Designing a Minibinder for Phosphoribosylpyrophosphate Synthetase

The target is phosphoribosylpyrophosphate synthetase from Adhaeribacter, possibly a single domain of it. The binder is a helical protein of 77 residues.

Target sequence: MNINDPIAQVVQDLRNRGYIHTFIMQNHGIYCPELSQEVPAEQLTLVEAHHVDGPVADAANTHEVFAVTTSDQVKGIMLDTYSEYDAAEFAELFGRINKAQTAQA

Starting binder: SEEEREKKAEELIREIKREIEERFERGEDISLEEAEAMIKRVKGFLSEEGYSNLFMLMIIYWKIMRAAFLRRLRRAQ

Folding the sequences together gives this model.
Amino acid sequence: MNINDPIAQVVQDLRNRGYIHTFIMQNHGIYCPELSQEVPAEQLTLVEAHHVDGPVADAANTHEVFAVTTSDQVKGIMLDTYSEYDAAEFAELFGRINKAQTAQA
Amino acid sequence: SEEEREKKAEELIREIKREIEERFERGEDISLEEAEAMIKRVKGFLSEEGYSNLFMLMIIYWKIMRAAFLRRLRRAQ
Repeated sequence: MNINDPIAQVVQDLRNRGYIHTFIMQNHGIYCPELSQEVPAEQLTLVEAHHVDGPVADAANTHEVFAVTTSDQVKGIMLDTYSEYDAAEFAELFGRINKAQTAQA
Repeated sequence: SEEEREKKAEELIREIKREIEERFERGEDISLEEAEAMIKRVKGFLSEEGYSNLFMLMIIYWKIMRAAFLRRLRRAQ
């Protein structure tokens, strides 16, 4: 892995701030391989969004790297790759993730 | 030595990235379980902290490459 890769730099910064888990969209859900657990999207809260270019020389290789927390205070990173293959699936899943702006606080 | 272990880890990382690329180029998907198994090959050559960091970066790499692969399949249809 090239440490000068923009994604790698954002990832390292987030890991230094405690975001050491990975959250992956899989089978219409979110999975954390480090914990071997599926996490409901409703239990995630979006904390930060970082827009970065990816490591692949593909015109659609622009990503958002999300810093997220769970209701159990697990901190991790979720990569947005839907801009390259399935915007509808991501939009549905992303709509279920909590954002700090809700009036129901 | 630690230097030799680090060189071996770098070699394995490059090999794994190449294998991922070649499978997608052949039109073959790679499941999360398969990607995890590939990455685990490096575990014995890194500290616990180093492996944790590598694992996250390699899983992210696999996810990006798979997304690009799936997009190409859809455009071919």

The site spans a target helix bearing Val11 and Arg15, strands bearing Ile24, Ile77 and Leu79, and nearby loops. The binder meets it mainly with its third helix. All structures and outcomes here are computed predictions, not laboratory measurements. Each trial edits the template, meaning the best binder so far.

Trial 1. Problem: Leu32 rests on target Ile24 and Tyr31, Met56 among target Val11, Arg15, Ile20, His21 and Ile77, Ile64 on target Pro55, His63 and Leu79, and Arg71 on target Ala60. Estimate whether Leu32Trp, Met56Arg, Ile64Met and Arg71Met together improve, impair or maintain binding.

Solution: They likely impair it severely, leaving no reliable pose. Arg56 would bring charge into a largely greasy pocket beside target Arg15, one plausible cause.

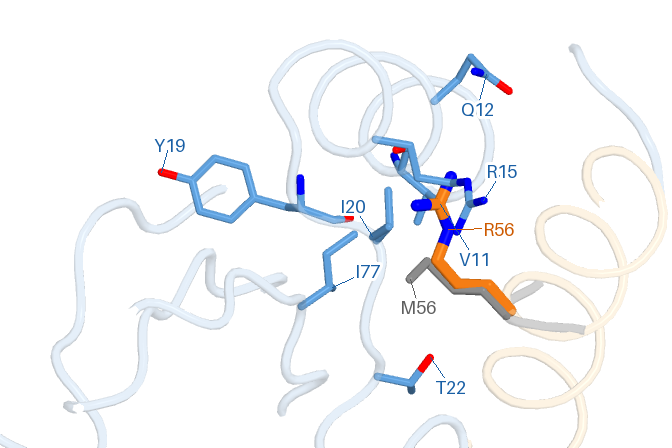
Met56Arg near target Val11, Arg15 and Ile77, with the old side chain gray, the new one orange and target residues blue. Throughout, dashed lines are the polar contacts of just the one model drawn; the text follows the consensus of the predictions, so the two can differ.

Trial 2. Problem: Tyr61 lies against target Met1. What is the net effect of Tyr61Phe on binding?

Solution: Essentially none is predicted. Phe61 has no consistent contact, while binder Lys63 gains target Leu79. The hydroxyl seems dispensable.

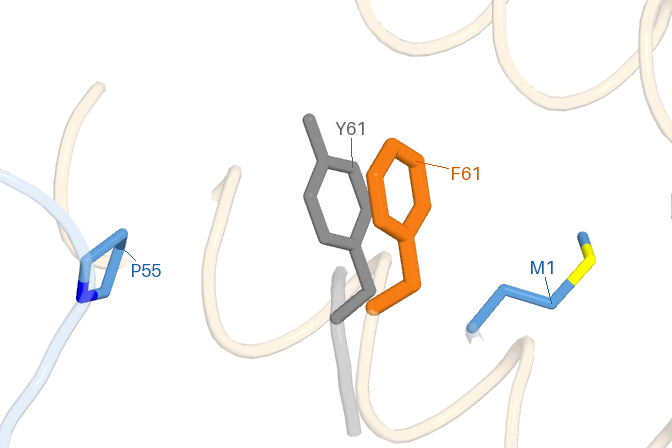
Tyr61Phe near target Met1 and Pro55.

Trial 3. Problem: Lys17 grazes target Met1 and Glu36 target Pro33, while Leu57 covers target Met1 and Val11, and Ile59 target Ile24. Do Lys17Glu, Glu36Asp, Leu57Val and Ile59Thr impair binding?

Solution: Yes, predicted binding falls sharply, and the binder's placement becomes uncertain. Shrinking two hydrophobic contact residues may loosen the fit.

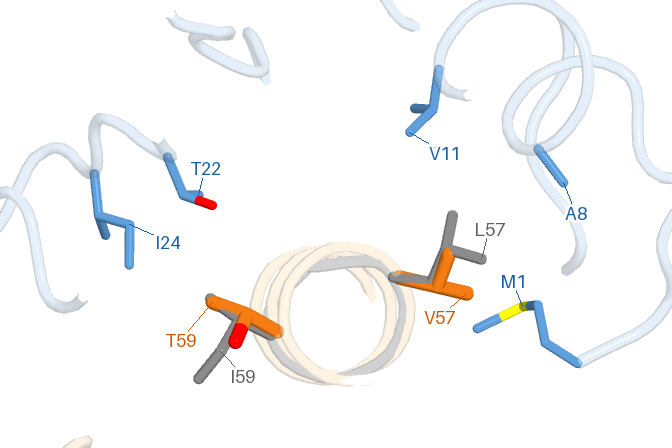
Leu57Val and Ile59Thr near target Met1, Val11 and Ile24.

Trial 4. Problem: Ile13 and Ala68 skim target Met1 and Asp58, respectively; Ile59 meets target Ile24, and Ile60 target Val11. Estimate how Ile13Pro, Ile59Val, Ile60Leu and Ala68Asn affect binding.

Solution: They likely weaken it greatly, and no dependable pose emerges. Proline may disrupt the first helix, though the other edits could contribute.

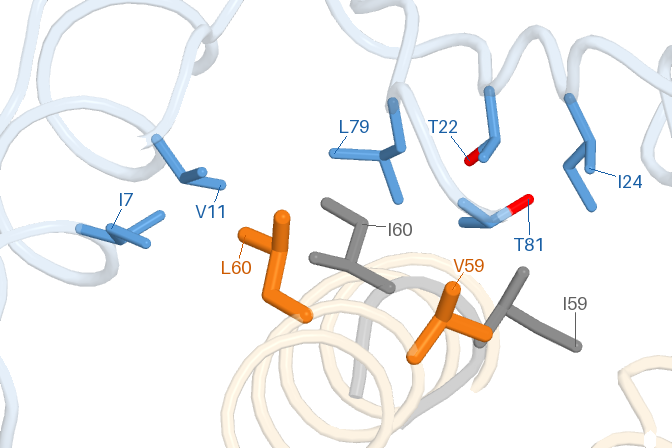
Ile60Leu and Ile59Val near target Val11, Ile24 and Leu79.

Trial 5. Problem: Asn53 hydrogen-bonds to target Arg15, Leu57 and Ile60 share target Val11, and Arg71 touches target Ala60. What is the net effect of Asn53Asp, Leu57Phe, Ile60Ala and Arg71Ile?

Solution: A large predicted loss, without a trustworthy pose. Aspartate could suit an arginine partner, but enlarging one side chain and shrinking another may spoil the packing around target Val11.

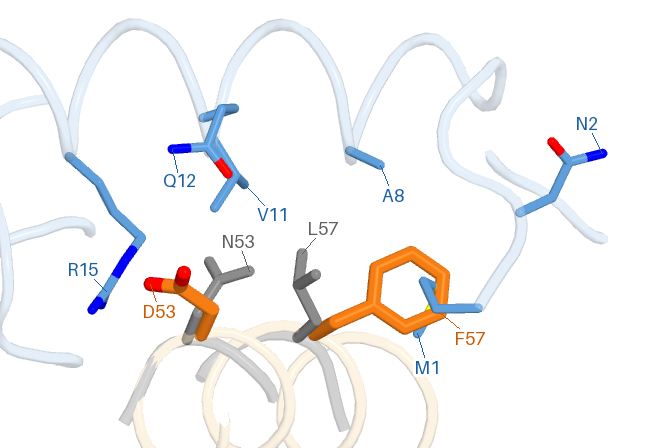
Leu57Phe and Asn53Asp near target Met1, Val11 and Arg15.

Trial 6. Problem: Ser52 hydrogen-bonds to target Arg15. Lys63 lies on target Ile24 and bonds to the target Met25 backbone, Met65 brushes target Val56, and Ala67 meets target Thr81. Do Ser52Ala, Lys63Gly, Met65Gly and Ala67Gly impair binding?

Solution: No, predicted binding stays about level. Ala52 only grazes target Arg15, Gly63 and Gly67 skim target Thr81, and Gly65 has no stable contact. Neither hydrogen bond appears essential.

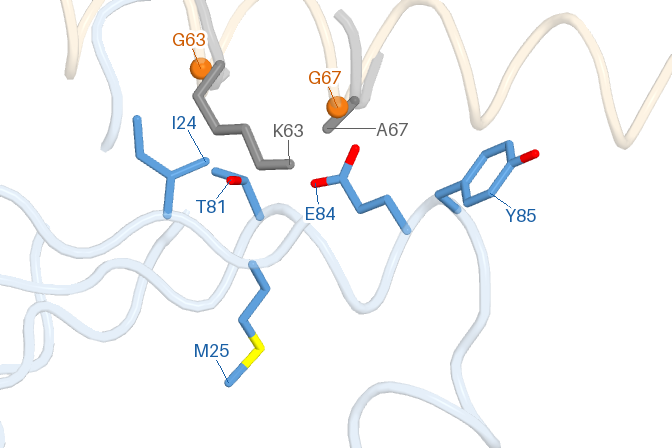
Lys63Gly and Ala67Gly near target Ile24, Met25 and Thr81.

Trial 7. Problem: Lys17 grazes target Met1, Tyr61 packs against it, Ala67 meets target Thr81, and Leu70 has no regular partner. Estimate how Lys17Gln, Tyr61Phe, Ala67Gly and Leu70Lys affect binding.

Solution: They likely improve it, and all four enter the template. Gln17 hydrogen-bonds to the backbone of target Met1 and joins Phe61 in packing against that residue. Gly67 and Lys70 brush target Ser83, and binder Lys63 gains target Thr81. The glutamine's amide may provide an anchor, but its contribution is not isolated.

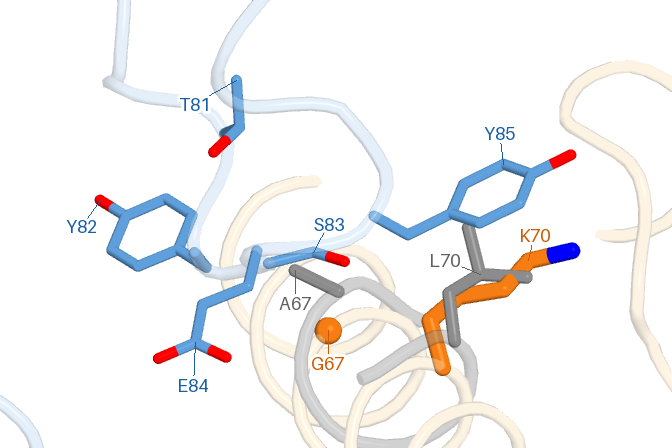
Ala67Gly and Leu70Lys near target Thr81, Ser83 and Tyr85.

Trial 8. Problem: Gln17 holds target Met1, Met56 fills the pocket by target Ile20 and Ile77, Gly67 skims target Ser83, and Arg74 bonds to the target Glu84 backbone. What is the net effect of Gln17Ser, Met56Ala, Gly67Arg and Arg74Gln?

Solution: A steep predicted loss, with no settled pose. Alanine would leave the pocket largely empty, and the shorter residues at 17 and 74 may miss their backbone partners.

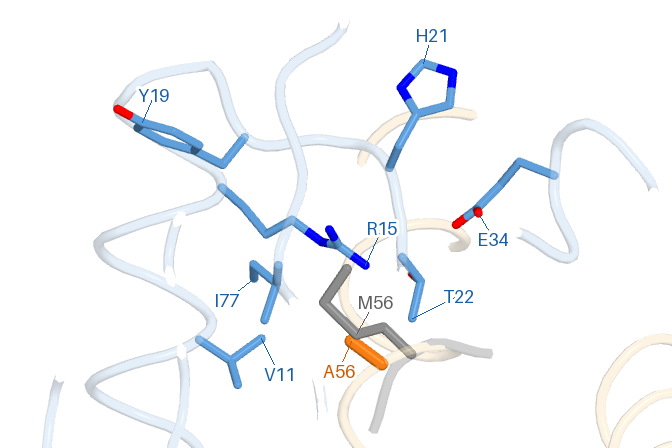
Met56Ala near target Val11, Arg15 and Ile77.

Trial 9. Problem: Lys70 lightly touches target Ser83 and Tyr85. Does Lys70Phe impair binding?

Solution: No, predicted binding is about the same, and lysine stays. Phe70 leans on target Glu84, where a nonpolar ring probably gains little from an acidic neighbor.

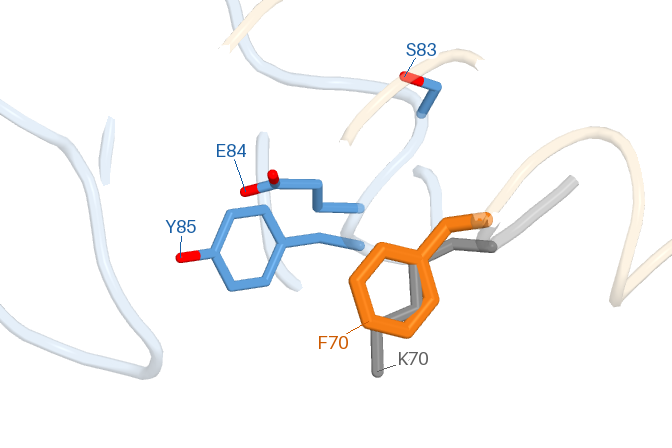
Lys70Phe near target Ser83, Glu84 and Tyr85.

Trial 10. Problem: Met56 occupies its pocket, while Ile59, Ile60 and Lys63 touch target Ile24, Ile3 and Thr81, respectively. Estimate how Met56Ile, Ile59Gly, Ile60Phe and Lys63Thr affect binding.

Solution: They likely impair it badly, and no convincing pose remains. Branched isoleucine may fit where flexible methionine did only poorly, and glycine removes the side chain covering target Ile24.

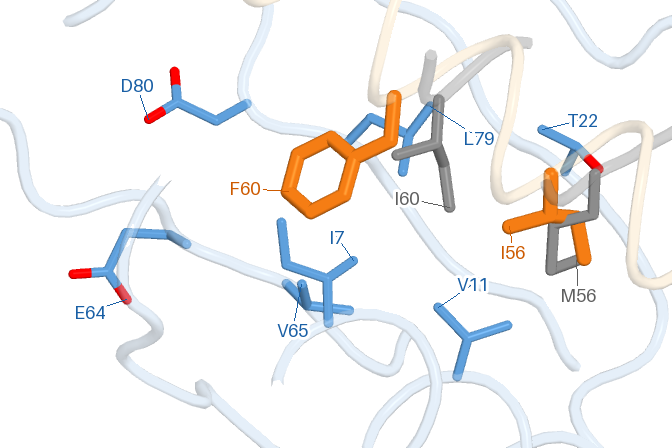
Met56Ile and Ile60Phe near target Val11, Thr22 and Leu79.

Trial 11. Problem: Asn53 bonds to target Arg15, Phe61 meets target Met1, Lys63 meets target Thr81, and Arg71 skims target Asp58, Asn61 and Ser83. What is the net effect of Asn53Gly, Phe61Leu, Lys63Thr and Arg71Met?

Solution: A heavy predicted loss, with the pose unresolved. Glycine gives up the side-chain bond to target Arg15 and may destabilize the helix, though blame cannot be assigned.

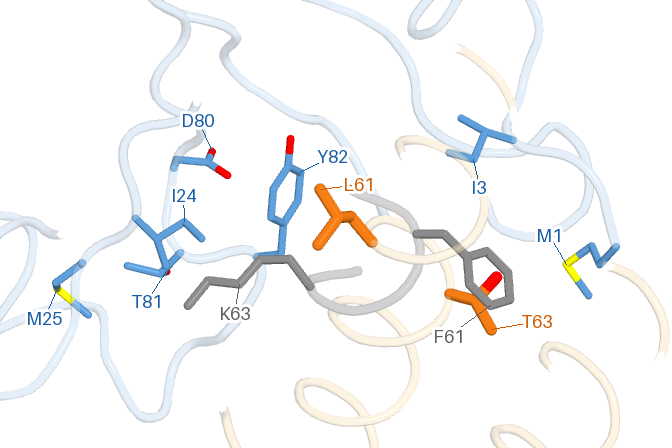
Lys63Thr and Phe61Leu near target Met1, Ile24 and Thr81.

Trial 12. Problem: Glu49 makes glancing contact with target Arg15. Does Glu49Thr impair binding?

Solution: Yes, predicted binding drops drastically, and the binder cannot be placed reliably. So faint a contact does not explain this.

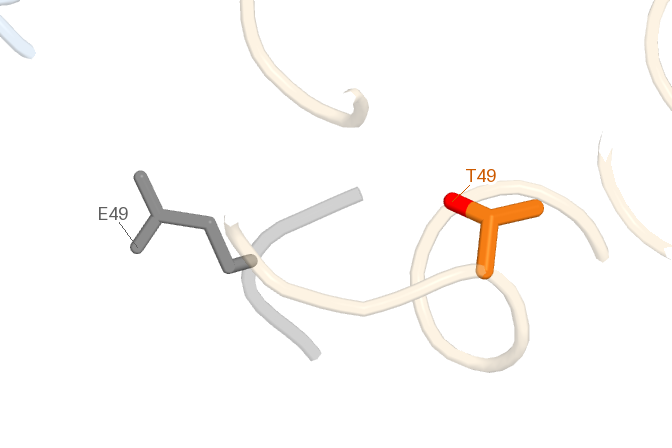
Glu49Thr, with no target residue close enough to draw.

Trial 13. Problem: Ser52 bonds to target Arg15, Ile64 rests on target His63, Gly67 grazes target Ser83, and Arg74 holds the target Glu84 backbone. Estimate how Ser52His, Ile64Phe, Gly67Ser and Arg74Ile affect binding.

Solution: They likely impair it greatly, yielding no credible pose. The new rings may crowd the interface, and isoleucine's side chain cannot replace arginine's hydrogen bond.

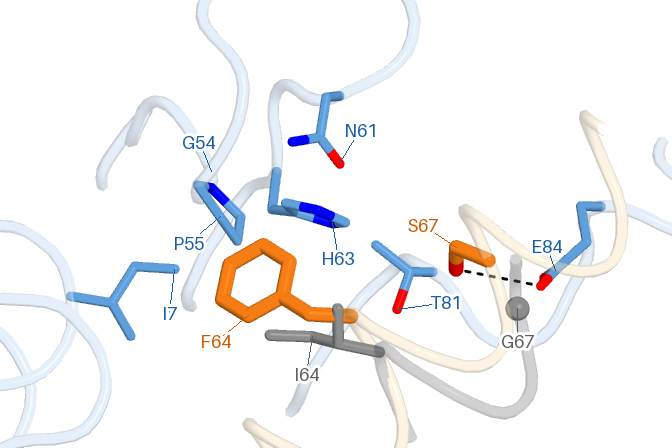
Ile64Phe and Gly67Ser near target Ile7, His63 and Thr81.

Trial 14. Problem: Lys63 lies against target Thr81. What is the net effect of Lys63Tyr?

Solution: A predicted gain, and tyrosine enters the template. Tyr63 spans target Ile24, Leu79 and Thr81, a mostly nonpolar patch that probably suits a ring better than a charged amine. Binder Leu32, Ile59 and Ile60 also gain target Gln26, Thr22 and Ile77, respectively, while Met56 loses target His21.

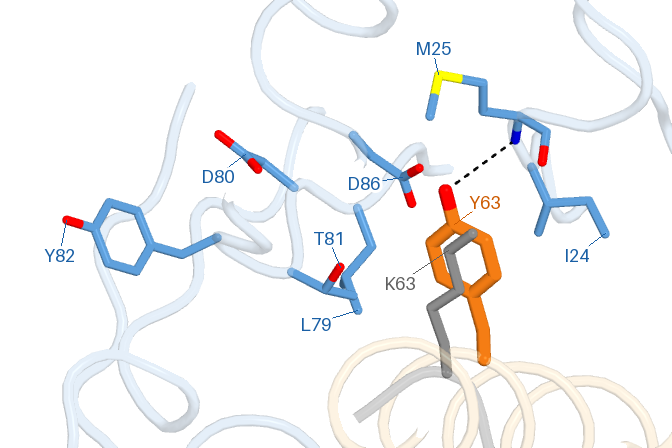
Lys63Tyr near target Ile24, Leu79 and Thr81.

Trial 15. Problem: Glu49 brushes target Arg15, Phe55 covers target Pro33 and Glu34, Met56 meets target Val11, Ile20 and Ile77, and Ile64 meets target His63 and Leu79. Do Glu49Asp, Phe55Met, Met56Phe and Ile64Leu impair binding?

Solution: Yes, the predicted loss is large. Phe56 reaches more of the target, and Leu64 meets target Ile7 and Leu79, but Asp49 and Met55 lack stable contacts. Binder Ser52 loses target Arg15 and Leu57 loses target Val11, suggesting that the bulkier pocket residue may displace its neighbors.

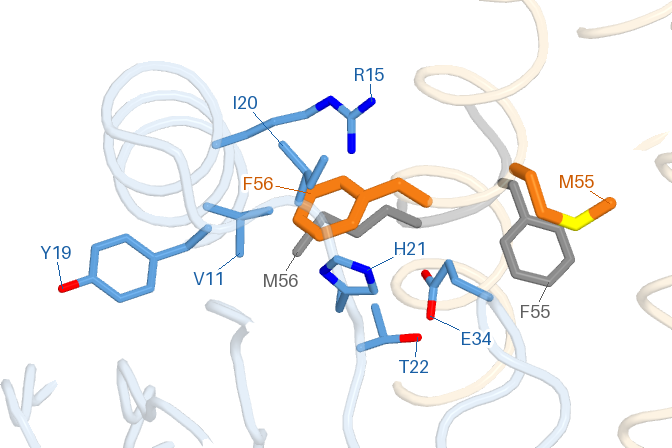
Met56Phe and Phe55Met near target Val11, Ile20 and Glu34.

Trial 16. Problem: Glu25 and Gly50 have no regular partners, Ser52 bonds to target Arg15, and Tyr63 covers target Ile24, Leu79 and Thr81. Estimate how Glu25Ala, Gly50Glu, Ser52Ala and Tyr63Ile affect binding.

Solution: They likely improve it, and all four join the template. Ile63 keeps the same partners, so this patch apparently needs no ring. Ala52 merely grazes target Arg15, while binder Gln17 and Arg74 bond to the backbones of target Met1 and Tyr85, respectively. Ala25 and Glu50 stay off the interface but might steady their helices.

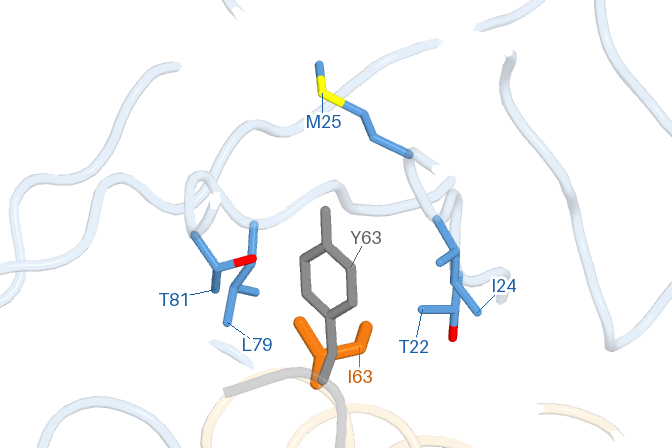
Tyr63Ile near target Ile24, Leu79 and Thr81.

Trial 17. Problem: Glu36 skims target Pro33, Glu49 now has no consistent contact, Asn53 bonds to target Arg15, and Phe55 covers target Pro33 and Glu34. What is the net effect of Glu36Leu, Glu49Leu, Asn53Leu and Phe55Val?

Solution: A predicted loss. Leu53 trades the hydrogen bond for packing on target Gln12, and Val55 seems too short to reach the loop. Either could contribute; contacts at 36 and 49 are unchanged.

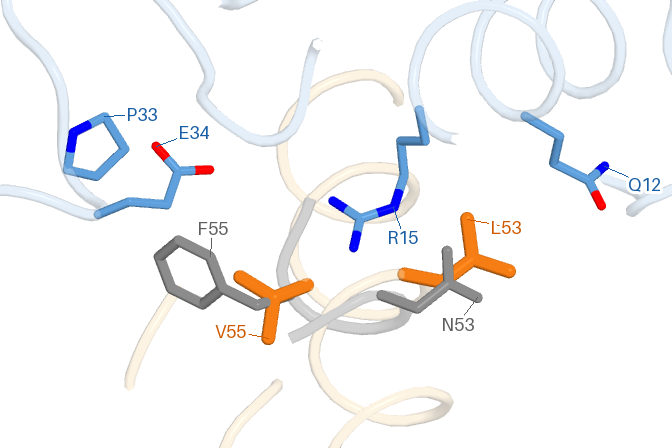
Asn53Leu and Phe55Val near target Gln12, Arg15 and Pro33.

Trial 18. Problem: Glu2 has no lasting contact with the target. Does Glu2Arg impair binding?

Solution: No, predicted binding is essentially intact, and the template stands. Arg2 also lacks a partner, which probably makes the charge reversal immaterial.

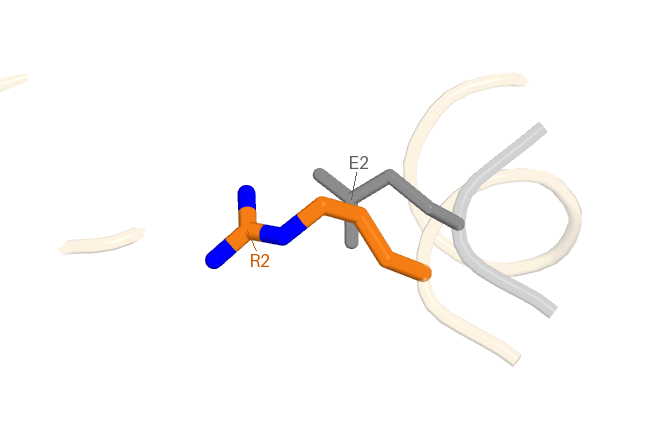
Glu2Arg, with no target residue within drawing range.

Trial 19. Problem: Glu49 has no regular partner, Ile59 meets target Thr22 and Ile24, and Ile64 meets target Ile7 and Leu79. Arg71 lies on target Tyr85 and forms a salt bridge with target Glu84. Estimate how Glu49Phe, Ile59Leu, Ile64Val and Arg71Lys affect binding.

Solution: They likely impair it severely. Phe49 finds no partner, Leu59 exchanges target Ile24 for Pro33, and Val64 packs only on target His63. Lys71 loses the salt bridge, and binder Arg74 releases target Tyr85. Even conservative substitutions seem, in combination, to upset this fit.

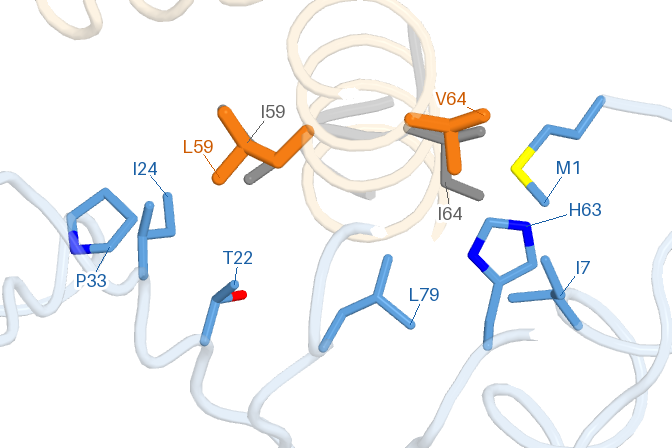
Ile64Val and Ile59Leu near target Ile7, Ile24 and Leu79.

The best design comes from trial 16. It carries Lys17Gln, Glu25Ala, Gly50Glu, Ser52Ala, Tyr61Phe, Lys63Ile, Ala67Gly and Leu70Lys, and is predicted to bind far better than the start, with a confidently modelled interface.

Final binder: SEEEREKKAEELIREIQREIEERFARGEDISLEEAEAMIKRVKGFLSEEEYANLFMLMIIFWIIMRGAFKRRLRRAQ

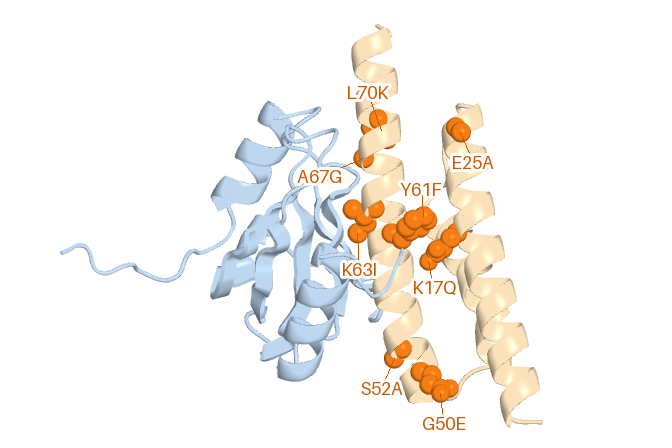
The final complex, with the target pale blue, the binder pale orange and side chains that differ from the start as orange spheres.

The predictions favor a hydrophobic third-helix face: Met56 against target Ile20 and Ile77, Leu57 and Ile60 on target Met1 and Val11, Ile59 on target Ile24, and Ile64 on target Ile7 and Leu79. Position 63 does best with a substantial hydrophobic side chain over target Ile24, Leu79 and Thr81, the only gain traced to one edit. Binder Leu32, Phe55, Phe61 and Trp62 extend this surface.

At the edges, they favor binder amides, with Gln17 at the target Met1 backbone and Asn53 at target Arg15, and arginines at 71 and 74 against target Glu84 and Tyr85. They argue against threonine at 49 and against reshaping binder positions 56, 57, 59, 60 and 64, although those five were only ever edited in groups.